# Fitting a nanobody to a bacterial luciferase domain-containing protein

A glutamine projects from a helix of the target, a bacterial luciferase domain-containing protein, at a site that also takes in neighboring strands and loops. The binder is a nanobody, numbered sequentially along its chain. All structures and binding outcomes here are predictions, with no measured affinities behind them.

Target: MSVKGAQVRITQSVTSWAGVTVQPHRFGGVEYVIGKREVGHIHGDHMVDIPFPKKVRDVLVAEGRAQPHHLLPETGWISFYLWQEEDVENAIALFRESYKIAQKQKSKSLEV

Starting nanobody: EVQLVESGGGLVQAGGSLRLSCVASGIILSESVNAWYRQPPGNERDWVATIVGTKTLYADSVKGRFTVSRDNAKNTLYLQMNSLEPEDTATYYCWDSEKNIWGQGTLVTVSS

At the start, the binder's CDR2 lies against target helix residues Val8, Thr11, Gln12 and Thr15. Its CDR3 and framework meet target Gln7, Val22, Pro24 and Gly29. Each design is compared with the baseline, the best design so far.

## 1. What does Glu31→Asp/Leu57→Val do?

Binder Glu31 in CDR1 grazes target Lys4, Gln7 and Val8, while Leu57 in CDR2 rests on Thr15. Shortening both is predicted to be strongly deleterious, and no reliable pose emerges. Valine may fall short of Thr15, but neither mutation can be blamed alone.

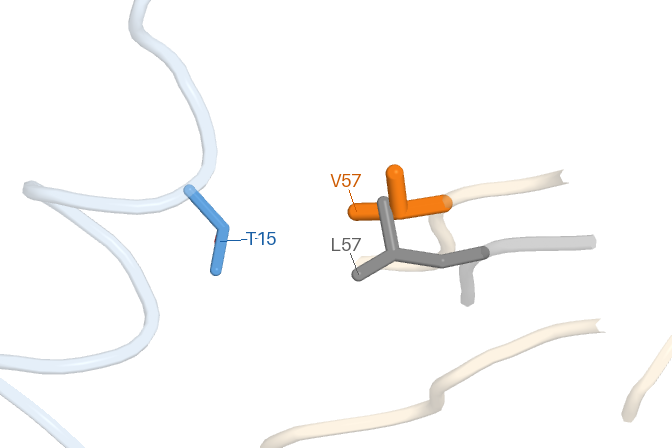
Leu57→Val beside target Thr15, with the old side chain gray, the new one orange and target residues blue. Each close-up shows one of several predicted models, with close polar atoms joined by dashes; the text goes by what most predictions agree on, which may be fewer bonds.

## 2. How does Ser30→Pro fare?

Binder Ser30 in CDR1 only brushes target Val8. The design scores far below the baseline and has no dependable docking arrangement. So slight a contact cannot explain this; proline may restrict the loop's backbone unfavorably.

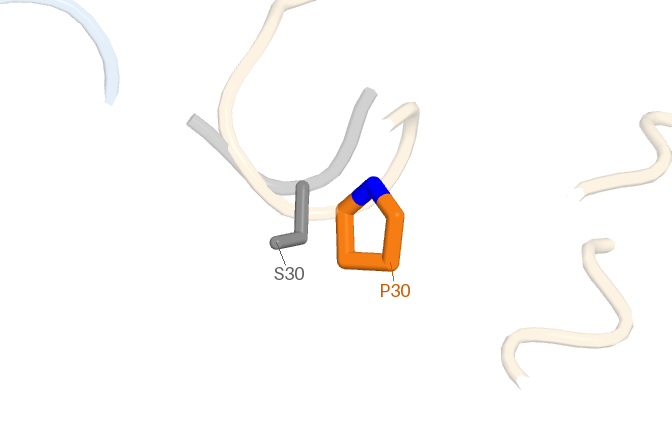
Ser30→Pro, with no target residue close enough to be drawn.

## 3. What follows from Val52→Leu?

Binder Val52 in CDR2 nestles against target Val8, Thr11 and Gln12, and its backbone hydrogen-bonds to Gln12. The modelled interaction gets much weaker, leaving the pose uncertain. Leucine is also hydrophobic, but its longer side chain probably crowds a spot that compact valine fits.

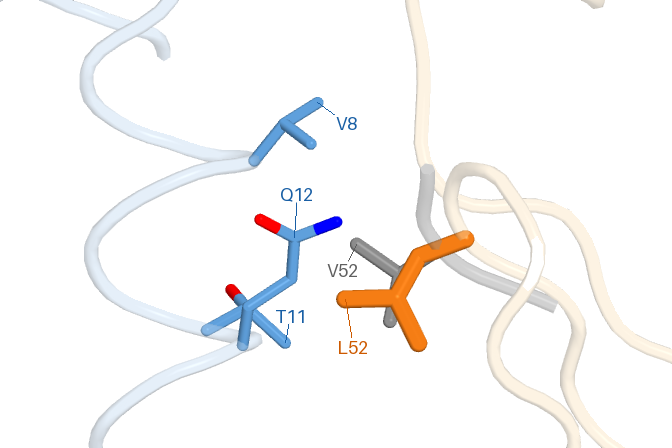
Val52→Leu with target Val8, Thr11 and Gln12.

## 4. What happens with Gly53→Leu/Lys55→Gln?

In the binder's CDR2, Gly53 skims target Val8 and Gln12, and Lys55 lies against Gln12 and Thr15. The pair is predicted to be beneficial and becomes the baseline.

Leu53 now packs against Val8 and Gln12, while Gln55 hydrogen-bonds to the Thr15 backbone and contacts Ser16. Binder Thr54 gains a hydrogen bond to Gln12, although the backbone bonds from binder Val52 to Gln12 and Ser97 to Gly29 disappear. Fuller coverage of the helix plausibly outweighs those losses, but the credit cannot be divided between the mutations.

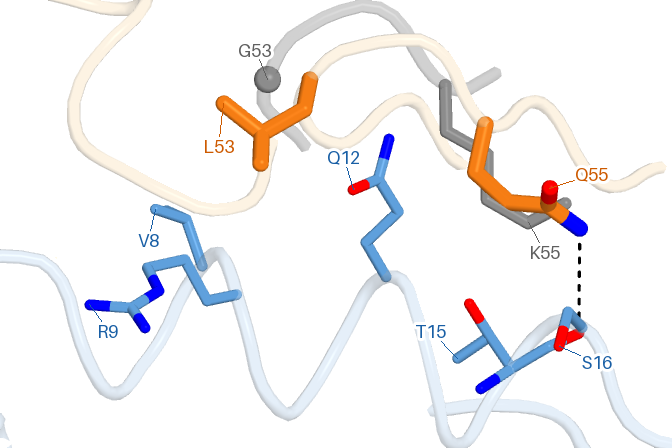
Gly53→Leu/Lys55→Gln with target Val8, Arg9, Gln12, Thr15 and Ser16.

## 5. What is the effect of Leu53→Phe?

Binder Leu53 covers target Val8 and Gln12. Phenylalanine is predicted to be highly deleterious, with no convincing pose. Its broad, rigid ring may fit this helix surface less easily than leucine does.

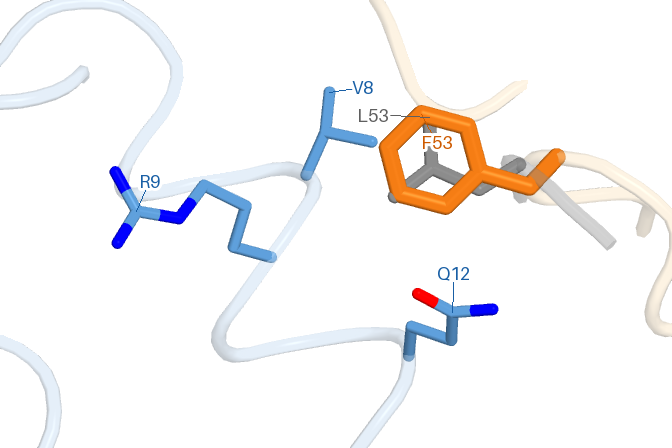
Leu53→Phe with target Val8, Arg9 and Gln12.

## 6. Where does Glu31→Asn lead?

Binder Glu31 now makes only glancing contact with target Val8. The neutral, shorter amide scores below the baseline. Asn31 grazes the same residue, so the contacts leave the decline unexplained.

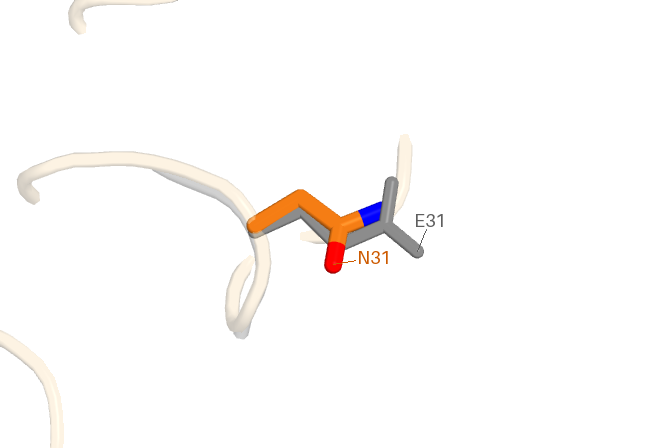
Glu31→Asn, with no target residue near enough to be shown.

## 7. How does Ser32→Asn compare?

Binder Ser32 in CDR1 also sits at the fringe of target Val8. With asparagine, the modelled interaction gets weaker. The larger side chain brushes both Gln7 and Val8, apparently without useful packing, but the cause of the loss is unclear.

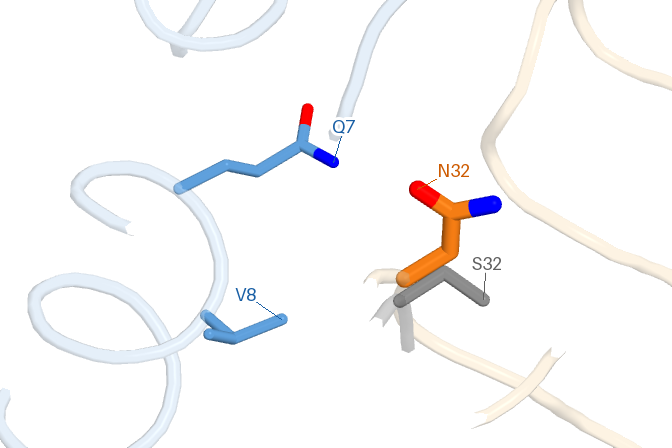
Ser32→Asn with target Gln7 and Val8.

## 8. What comes of Ser97→Asn?

Binder Ser97 in CDR3 hydrogen-bonds to target Gln7. The mutant scores far below the baseline and cannot be placed with confidence. Asparagine can form hydrogen bonds too, but it probably needs more room and a different geometry than serine's small hydroxyl.

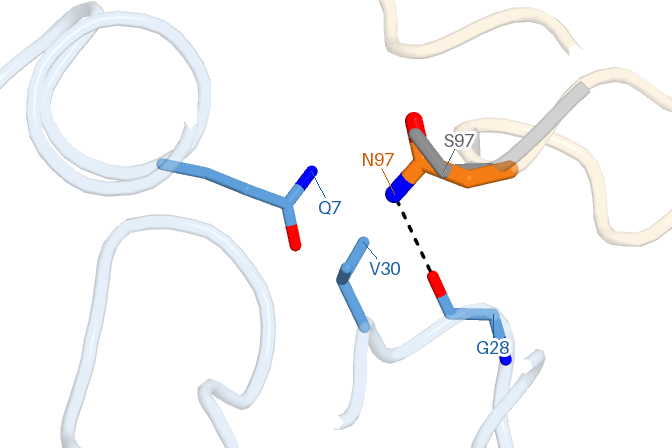
Ser97→Asn with target Gln7, Gly28 and Val30.

## 9. What does Glu98→Arg change?

Binder Glu98 in CDR3 has no persistent contact with the target. Reversing its charge makes the modelled interaction stronger, and Arg98 is carried forward. It forms a salt bridge with Asp45 in a target loop. The likely gain is that a long, positive side chain reaches a carboxylate that glutamate would repel.

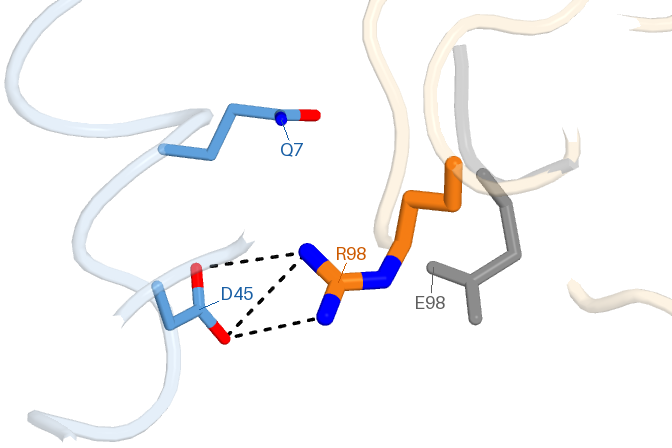
Glu98→Arg with target Gln7 and Asp45.

## 10. How does Thr54→Tyr turn out?

Binder Thr54 in CDR2 holds a hydrogen bond to target Gln12. Tyrosine is predicted to be strongly deleterious. It loses that bond and merely grazes Gln12, presumably because its hydroxyl sits much farther from the backbone than threonine's.

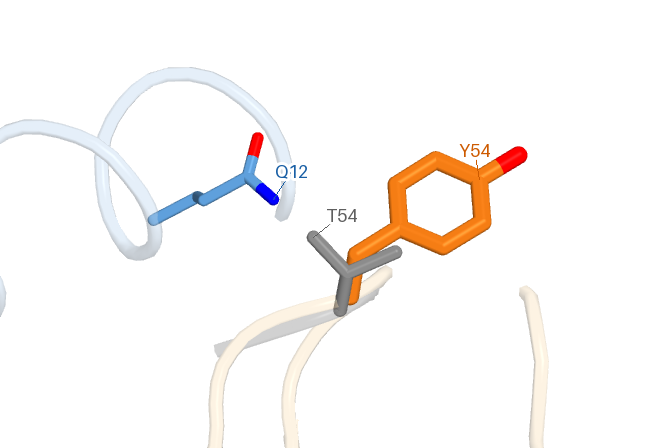
Thr54→Tyr with target Gln12.

## 11. What happens with Leu53→Met?

Binder Leu53 still rests on target Val8 and Gln12. Methionine scores below it, despite packing against the same two residues. The contacts offer no explanation, though a flexible, unbranched chain may fit less snugly than leucine.

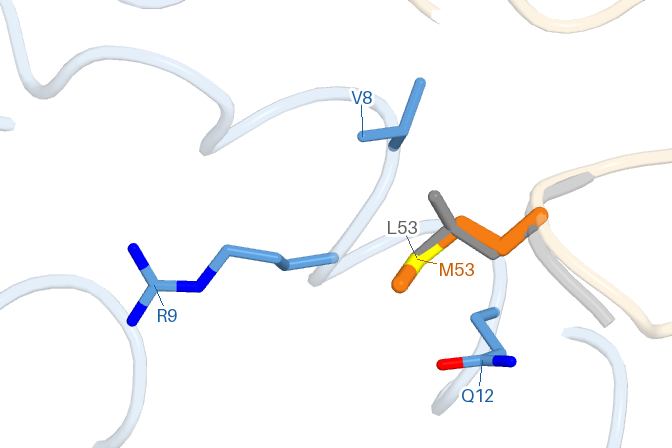
Leu53→Met with target Val8, Arg9 and Gln12.

## 12. What does Leu53→Phe do alongside Arg98?

This mutation again replaces the binder leucine lying on target Val8 and Gln12, now in a baseline that carries Arg98. The modelled interaction gets much weaker. Phe53 contacts Val8, Gln12 and additionally Arg9, but binder Thr54 loses its hydrogen bond to Gln12. The ring seems to gain surface contact at the cost of its neighbor's alignment.

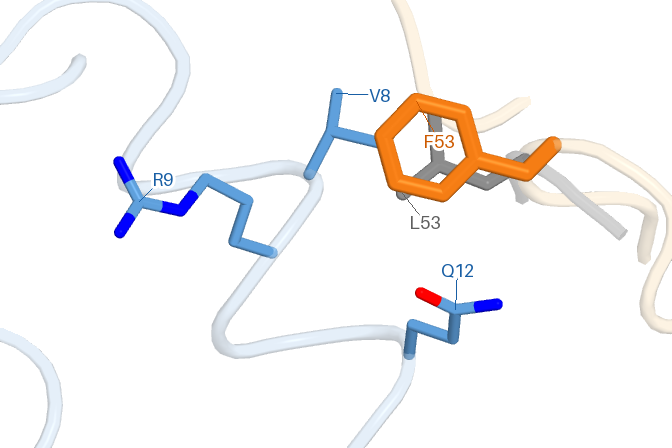
Leu53→Phe with target Val8, Arg9 and Gln12.

## 13. What is the effect of Trp95→Glu?

Binder Trp95 in CDR3 packs against Pro24 on a target strand. Glutamate scores far below the baseline and yields no trustworthy pose. Aromatic rings pair well with proline, so the mutation probably removes a good nonpolar contact while putting a charge in its place.

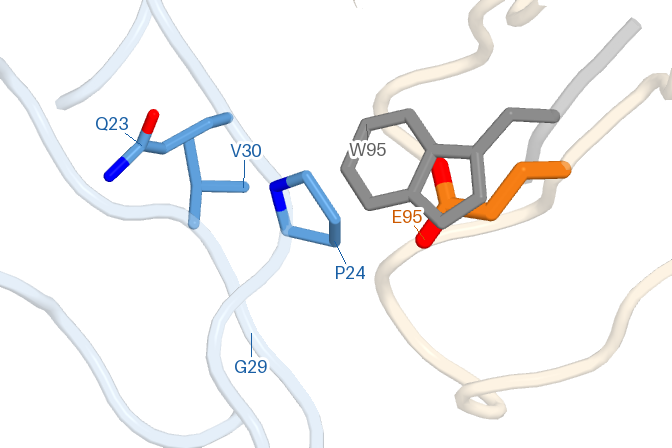
Trp95→Glu with target Gln23, Pro24, Gly29 and Val30.

## 14. How does Asn100→Gln fare?

Binder Asn100 in CDR3 lightly touches target Pro24 and His25. Lengthening it by one carbon is predicted to be beneficial, and Gln100 joins the baseline.

Gln100 hydrogen-bonds to the backbones of His25 and Gly29 and packs against Gly28. Binder Trp95 gains contact with target Val30, while framework Trp102 stops packing on Pro24. The extra length likely brings the amide within reach of the target's main chain.

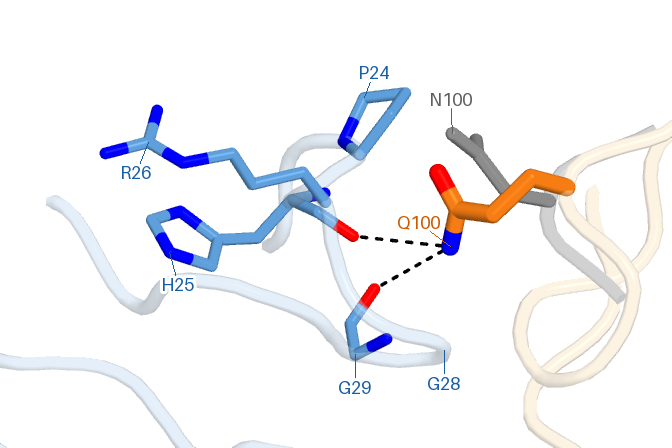
Asn100→Gln with target Pro24, His25, Arg26, Gly28 and Gly29.

## 15. What follows from Gln100→Lys?

Binder Gln100 links the backbones of target His25 and Gly29 and rests on Gly28. With lysine, the modelled interaction gets far weaker.

Lys100 keeps the Gly28 contact but loses both hydrogen bonds, and binder Trp95 loses Val30. Elsewhere, binder Thr50 packs on Val22, Trp102 returns to Pro24 and Gln55 gains a hydrogen bond to Thr15, evidently without compensating. Length alone seems insufficient: an amide both donates and accepts hydrogen bonds, whereas lysine's charged tip only donates.

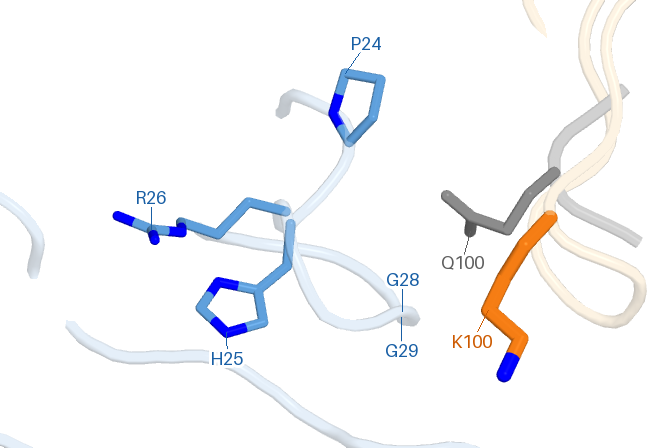
Gln100→Lys with target Pro24, His25, Arg26, Gly28 and Gly29.

## 16. Where does Gln55→Thr lead?

Binder Gln55 lies against target Gln12 and Thr15 and hydrogen-bonds to the Thr15 backbone. Threonine is predicted to be neutral, so Gln55 stays. Thr55 hydrogen-bonds to Gln12 instead, suggesting that one polar link to the helix can substitute for another.

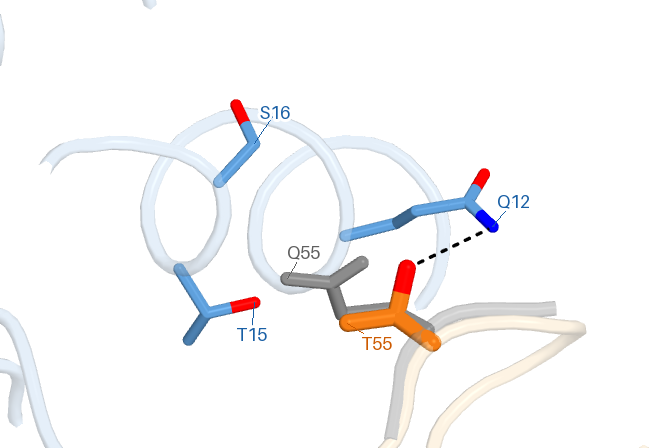
Gln55→Thr with target Gln12, Thr15 and Ser16.

## What does this target want from a binder?

The best design is design 14, carrying Gly53→Leu/Lys55→Gln/Glu98→Arg/Asn100→Gln. It scores far above the starting nanobody, and its interface is predicted with confidence.

Final nanobody: EVQLVESGGGLVQAGGSLRLSCVASGIILSESVNAWYRQPPGNERDWVATIVLTQTLYADSVKGRFTVSRDNAKNTLYLQMNSLEPEDTATYYCWDSRKQIWGQGTLVTVSS

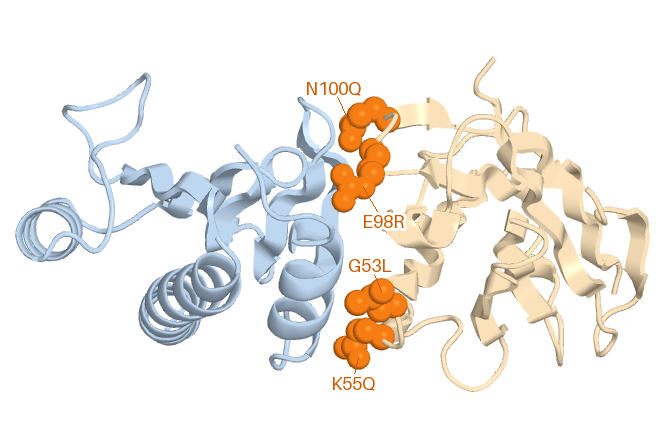
The final complex, with the target pale blue, the binder pale orange and the side chains that differ from the start as orange spheres.

Along the target helix, the predictions favor closely fitted aliphatic side chains: binder Val52 against Val8 and Thr11, and Leu53 against Val8 and Gln12. Beside them, they favor a short hydroxyl at binder position 54 for Gln12, while position 55 accepts either glutamine or threonine. Binder Val33, Trp47 and Leu57 add packing on target Thr11 and Val30, Thr21, and Thr15 respectively, though none is tested alone.

In the binder's CDR3, they favor aromatic Trp95 over target Pro24 and Val30, small Ser97 for Gln7, positive Arg98 opposite Asp45, and an amide at position 100 long enough to reach the His25 and Gly29 backbones.

The predictions disfavor extra bulk at binder positions 52, 54 and 97, phenylalanine or methionine at 53, glutamate at 95 and lysine at 100. They also disfavor proline at 30 and asparagine at 31 or 32, even though these CDR1 positions hardly meet the target.